# A helical minibinder against an acidic patch of fumarate reductase

An aspartate sits in the midst of this site, paired with several arginines of the starting binder. Around it lie glutamates, exposed backbone and small nonpolar side chains. The target is the flavoprotein subunit of fumarate reductase from Shewanella, and the binder is a 66-residue miniprotein that meets it with two helices.

Target sequence: MNKFILQNILLAMALTVFANGAIAADKSLGNTHKAAGVECSDCHETKPPQAVPMFKCLECHDTKELAETTKNVMPTNPHENRHFSTETDCTYCHNQHKASENYCGSCHLRFDFVVP

Starting binder: SEVLREEIRYYRRAIRRLRRRLAKALIRKALGIDPAKAERREKILIFRIKMAKKKLRELQAALAAQ

Predicted structure:
Amino acid sequence: MNKFILQNILLAMALTVFANGAIAADKSLGNTHKAAGVECSDCHETKPPQAVPMFKCLECHDTKELAETTKNVMPTNPHENRHFSTETDCTYCHNQHKASENYCGSCHLRFDFVVP
Amino acid sequence: SEVLREEIRYYRRAIRRLRRRLAKALIRKALGIDPAKAERREKILIFRIKMAKKKLRELQAALAAQ
């Protein structure tokens, strides 16, 4: 195989690998916030960084507004329920640095929410 | 109540911090330093200041009602 052809194939394969890795890294909620202009210090007030409490999320997010925006989600509203009303801790479901989890699913096996 | 007063102090500090960060973003934008990032930073900080001021007013009203 021609030396230039082999070099172009290897370069193209390398670019594809980086693009796929970048897409995977962009799936986290933390990277979504970063793309919107949020920086690490907007959530983490201490050095070294510590777990971020719910009230930090509420600097930008309103629990009643969230409940309103998801009121038609089936089978139930993920932001309003009989256990916690609108005050379920965000961090039970939403993770900034790893995949988010459906906290409800541990008991409600048929809830199939996609948690961003 | 002491809980409400502590929350009010928290949001006052947060607004001061956010204003300093906004000023930095505006300077970076004016100087052309990563201007697309600086513009996104400006927009999110304006939004955050708006939300923090709204929360502060709600807390102050709640304290006054006690």

All structures and outcomes here are computed rather than measured, with each change judged by how a predictive model rates the interface. Target residues are always labelled as such, and all others belong to the binder.

## Around the target's Gly37 loop and Asp42

We begin on helix 2 with R40M. Arg40 hydrogen-bonds to the backbone of target Ala35. If this change goes ahead, the starting design is predicted to remain the better binder. No reliable bound arrangement emerges, perhaps because methionine offers neither a hydrogen-bond donor nor a positive charge.

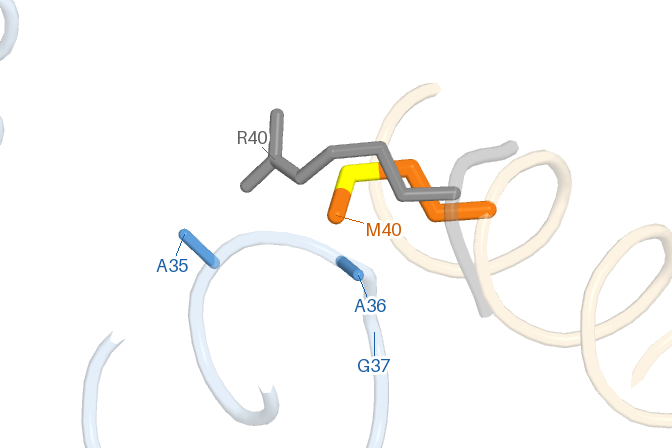
R40M beside target Ala35, Ala36 and Gly37, with the old side chain gray, the new one orange and target residues blue. In every panel, a dashed line is a polar contact in that particular model; some don't hold up in repeat predictions, and the text doesn't count them.

R41T replaces an arginine that hydrogen-bonds to the backbone of target Gly37, lies against target Glu39 and forms salt bridges with target Glu39 and Asp42. Against the target, this form is predicted to perform worse than the starting design. Its placement is uncertain, and short, neutral threonine probably cannot span those partners.

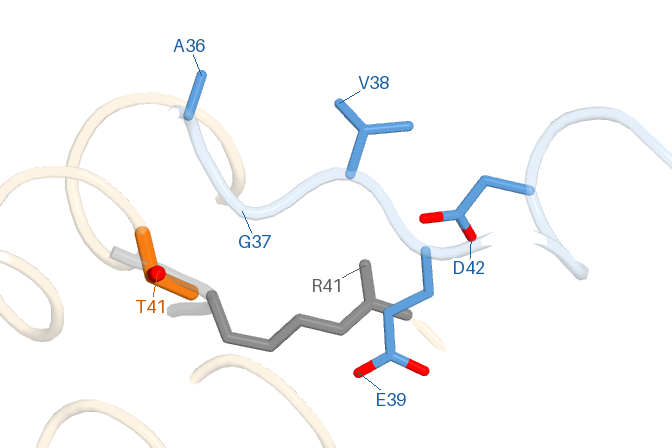
R41T beside target Gly37, Glu39 and Asp42.

On helix 1, R21K alters an arginine that rests on target Ser41, hydrogen-bonds to its backbone and pairs with target Asp42. Here predicted binding gets better, and the change is kept. Lys21 retains only the salt bridge, while Arg17 loses its bridge to target Glu45, so the contacts do not explain the gain.

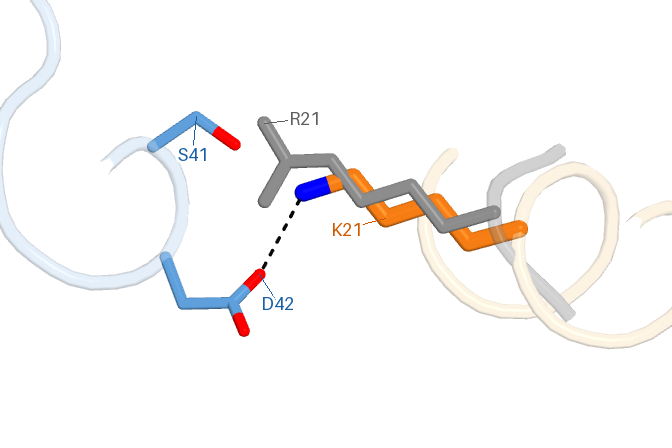
R21K beside target Ser41 and Asp42.

## Facing target Lys56 and Glu65

R17Y replaces an arginine whose only steady neighbour on the target is now the like-charged Lys56. The predicted consequence is weakened binding, with no dependable bound structure. Removing an apparent repulsion is evidently not enough, possibly because arginine still suits the acidic surface as a whole.

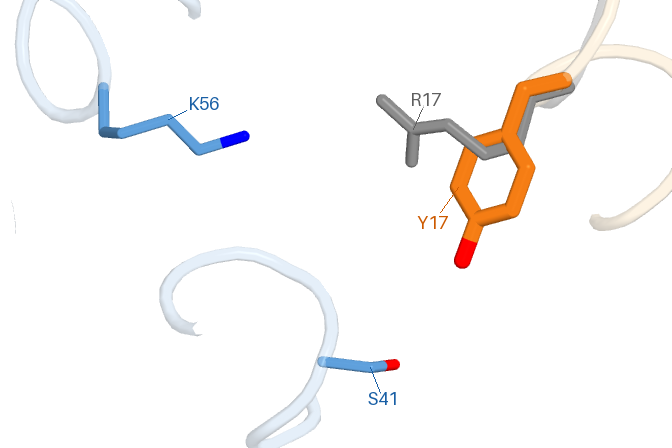
R17Y beside target Ser41 and Lys56.

K54G removes a helix 2 lysine that currently pairs with target Glu65. When it is introduced into the best design so far, modelled binding is weakened. Gly54 makes no lasting contact, although Arg17 regains target Glu45. The lost charge pair and glycine's tendency to loosen helices may both contribute.

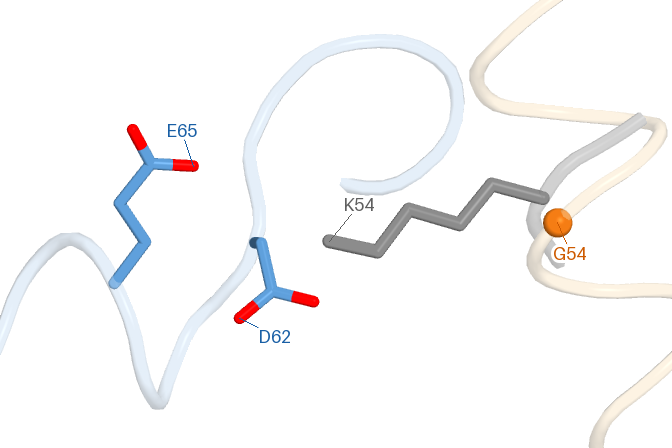
K54G beside target Asp62 and Glu65.

## Helix 2, from target Gly37 to Cys60

R41T is now tried alongside Lys21, with Arg41 still holding target Gly37, Glu39 and Asp42. If it goes ahead, the best design so far is expected to be the better binder by a wide margin. The complex is again poorly defined, plausibly for want of arginine's reach and charge.

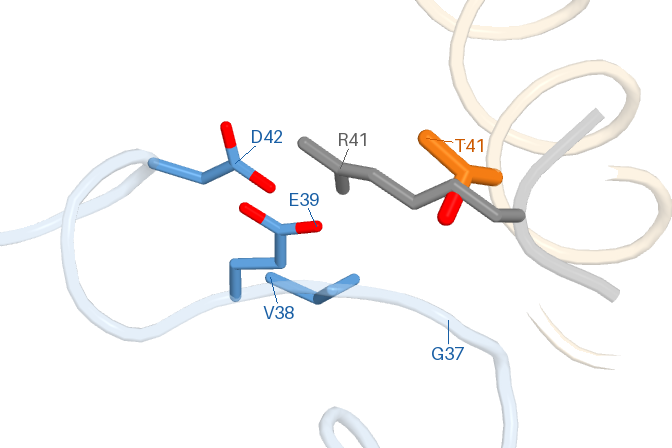
R41T beside target Gly37, Val38, Glu39 and Asp42.

R41M puts a longer neutral side chain in place of the same arginine and its contacts. This form is predicted to perform far worse than the best design so far, and it cannot be placed with confidence. Length alone therefore seems insufficient, which points to arginine's charged, hydrogen-bonding tip.

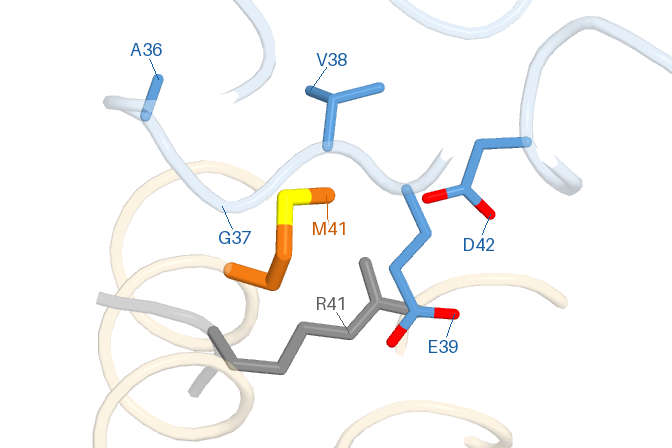
R41M beside target Gly37, Glu39 and Asp42.

One turn along, Ile44 lies against target Gly37 and Val38. When it comes to I44P, computed binding gets much worse, and no convincing complex forms. Proline lacks the backbone NH that a helix needs, so it probably distorts the segment carrying Arg41 and Arg48.

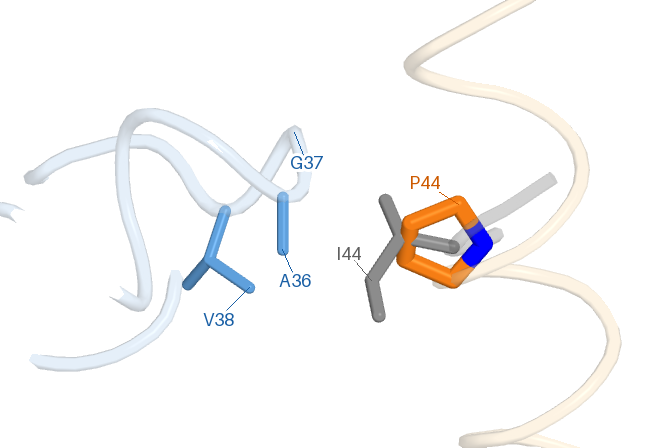
I44P beside target Ala36, Gly37 and Val38.

R48K changes an arginine that bridges target Asp42 and Glu59, presses on target Asp42 and Cys60, and sits near target Lys56. The predicted consequence is strengthened binding, so Lys48 joins Lys21. It keeps both salt bridges and the cysteine contact without approaching target Lys56, and Ile44 gains target Ala36. Glu58 also moves clear of target Asp62. Reduced repulsion may outweigh the contacts lost between Tyr10 and target Phe55 and between Lys21 and target Asp42.

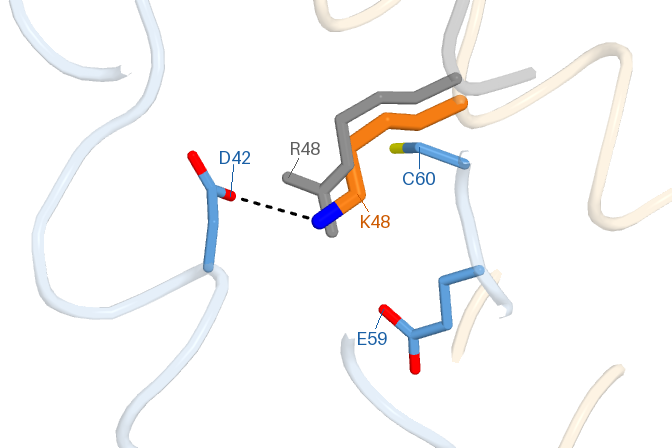
R48K beside target Asp42, Glu59 and Cys60.

Ile44 now covers target Ala36, Gly37 and Val38. When I44M is introduced, predicted binding is weakened. Met44 misses target Ala36, and Lys48 loses its bridge to target Asp42 while settling against target Glu59. Tyr10 and Lys21 recover the contacts just lost, but the longer side chain may fit this close approach less well.

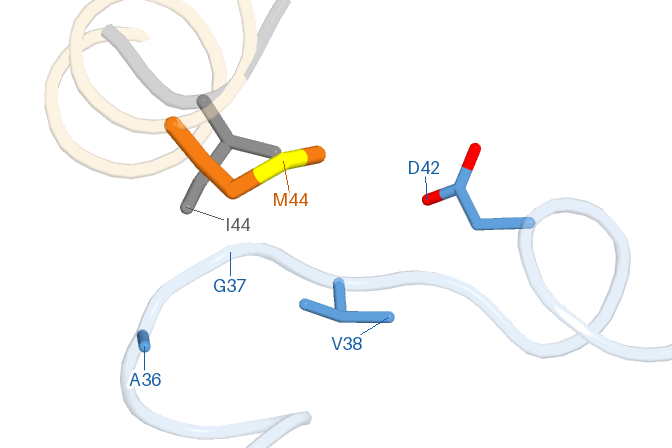
I44M beside target Ala36, Gly37, Val38 and Asp42.

## Helix 1 near target Glu45

A14Q lengthens an alanine that has no lasting contact with the target. If it goes ahead, the best design so far is predicted to be outperformed, and so Gln14 is carried forward. It only grazes target Glu45, while Tyr10 returns to target Phe55. The benefit may come partly from better seating of helix 1.

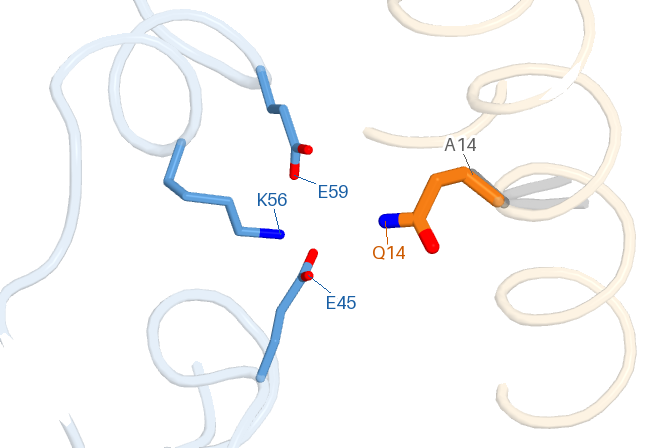
A14Q beside target Glu45, Lys56 and Glu59.

## Back at the target's Gly37 loop

R41T returns with Gln14 and Lys48 in place, and with Arg41 still engaging target Gly37, Glu39 and Asp42. This form is predicted to perform far worse than the best design so far. It has no well-defined position on the target, suggesting that the other changes cannot substitute for this arginine.

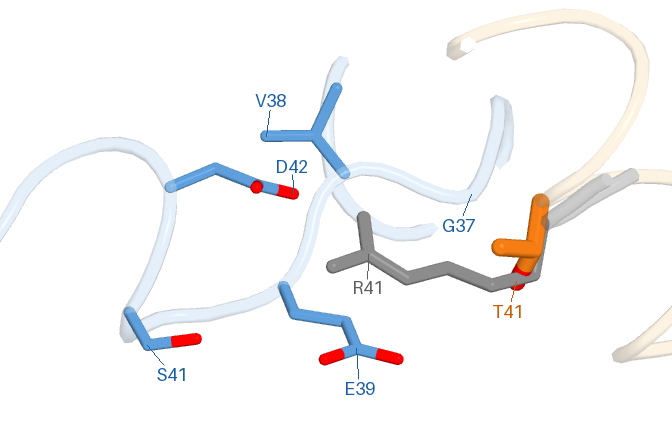
R41T beside target Gly37, Glu39, Ser41 and Asp42.

I44W puts an aromatic side chain where isoleucine meets target Ala36, Gly37 and Val38. Here modelled binding gets much worse, leaving no trustworthy arrangement to inspect. Tryptophan is probably too bulky to sit so near the target's backbone.

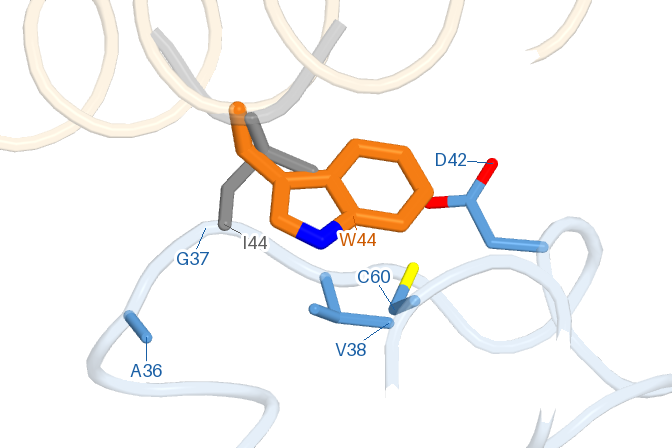
I44W beside target Ala36, Gly37, Val38, Asp42 and Cys60.

## Along helix 1

I27R adds charge in place of an isoleucine with no regular partner on the target. The predicted consequence is preserved binding, and Ile27 stays. Arg27 finds no partner either, presumably being too distant for its charge to matter.

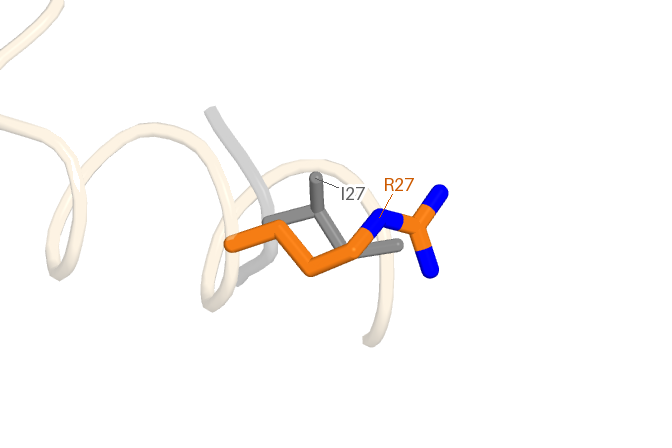
I27R, with no target residue near enough to be drawn.

Lys21 at this stage hydrogen-bonds to target Ser41. When K21Q is introduced, computed binding is left essentially unchanged, and the lysine stays. Gln21 brushes target Ser41 and Asp42, and Tyr10 gains a hydrogen bond to target Lys56. Charge at position 21 appears dispensable in this design.

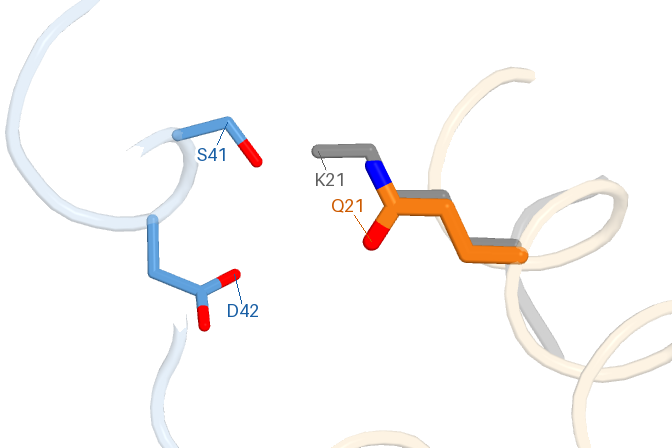
K21Q beside target Ser41 and Asp42.

Q14N shortens the glutamine that skims target Glu45. If it goes ahead, the best design so far is expected to be matched, so Gln14 remains. Asn14 lightly meets target Glu59, and Arg40 slips off target Ala36. Either amide seems acceptable at this edge.

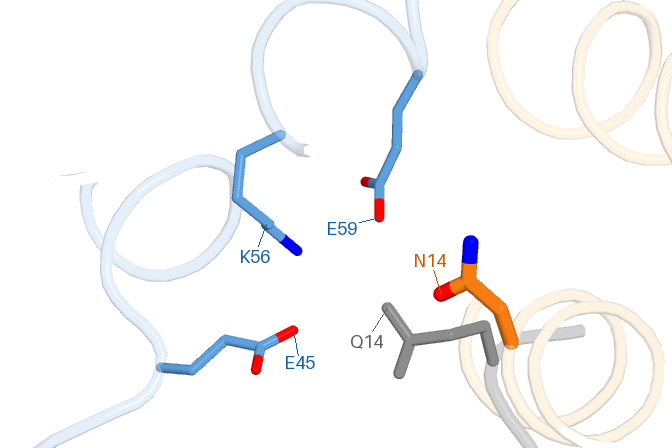
Q14N beside target Glu45, Lys56 and Glu59.

## Helix 2, from target Val38 to Asp62

I44A trims the isoleucine lying across target Ala36, Gly37 and Val38. This form is predicted to perform on a par with the best design so far, and Ile44 is retained. Ala44 touches only target Gly37, and Arg40 leaves target Ala36. However, Lys48 settles against target Asp42, Met51 meets target Cys60, and Lys54 pairs with target Glu65. A small, helix-friendly residue may allow adjustments that longer or helix-breaking ones do not.

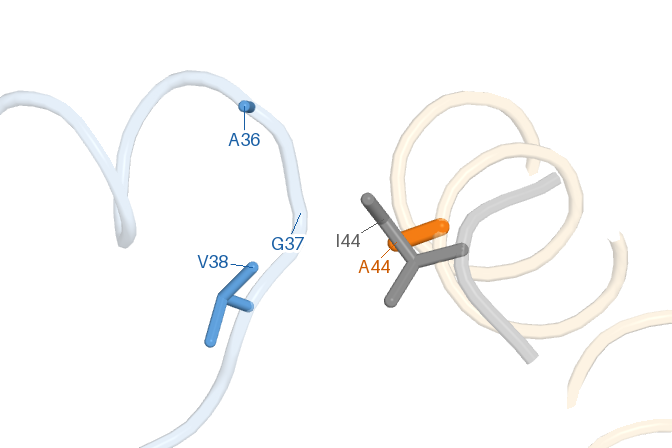
I44A beside target Ala36, Gly37 and Val38.

K48M replaces the lysine that bridges target Asp42 and Glu59 and touches target Cys60. When it comes to this change, predicted binding gets better, and Met48 is kept. It nestles against target Val38, Asp42 and Cys60. Tyr10 and Tyr11 now lean on target Glu59, and Lys21 regains target Asp42, although Arg40 lets go of target Ala35 and Ala36, and Phe47 of target Cys60. Burying a charge costs hydration, so this partly nonpolar spot may prefer methionine while other residues attend to the acids.

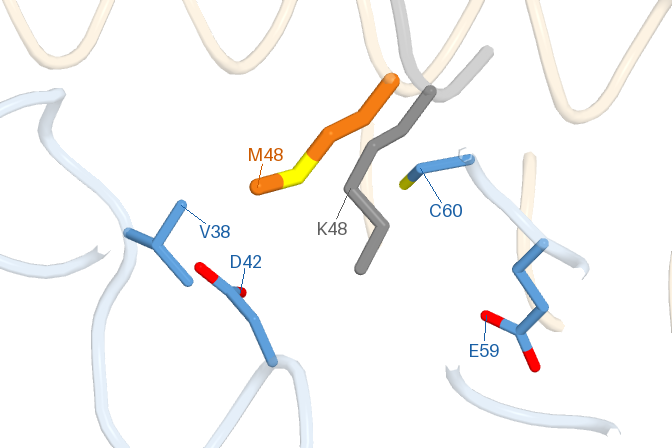
K48M beside target Val38, Asp42, Glu59 and Cys60.

K55E reverses the charge of a lysine paired with target Asp62. The predicted consequence is greatly weakened binding, with no reliable complex. Glutamate probably turns attraction into repulsion, in a region where the binder's Glu58 already lies near the same aspartate.

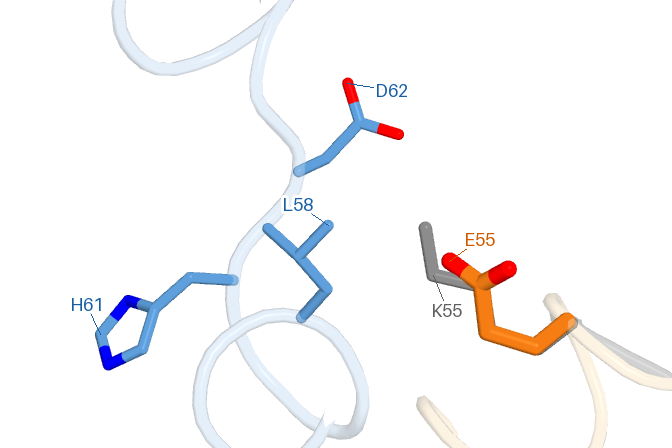
K55E laid onto the earlier design's pose, beside target Leu58, His61 and Asp62.

## The whole interface

The best design overall is A14Q/R21K/R48M. It is predicted to bind far better than the start, with a confidently modelled interface.

Final binder: SEVLREEIRYYRRQIRRLRRKLAKALIRKALGIDPAKAERREKILIFMIKMAKKKLRELQAALAAQ

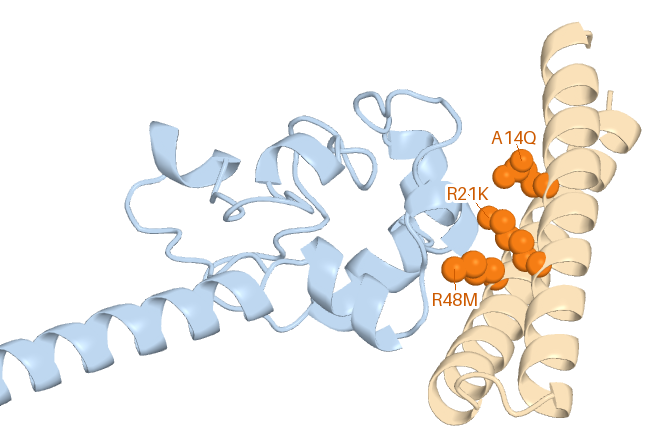
The final complex, with the target pale blue, the binder pale orange and side chains that differ from the start as orange spheres.

The predictions favor a nonpolar centre on helix 2, flanked by positive charges. At one end, Arg41 holds target Gly37, Glu39 and Asp42. Arginine is also preferred to methionine at position 40, though it has no steady contact in the final complex. At the other end, Lys54 and Lys55 meet target Asp62, with Lys54 also reaching target Glu65. Between them, position 44 suits isoleucine or alanine, and position 48 does best with methionine, which joins Met51 on target Cys60.

Helix 1 supplies a more polar edge. Tyr10 lies on target Phe55 and, with Tyr11, on target Glu59, though neither tyrosine is varied here. The predictions favor an amide at position 14 and arginine at 17, both near target Glu45, and lysine or glutamine at 21 beside target Ser41 and Asp42.

They argue against neutral replacements for Arg41, proline or larger side chains at 44, tyrosine at 17, glycine at 54 and negative charge at 55.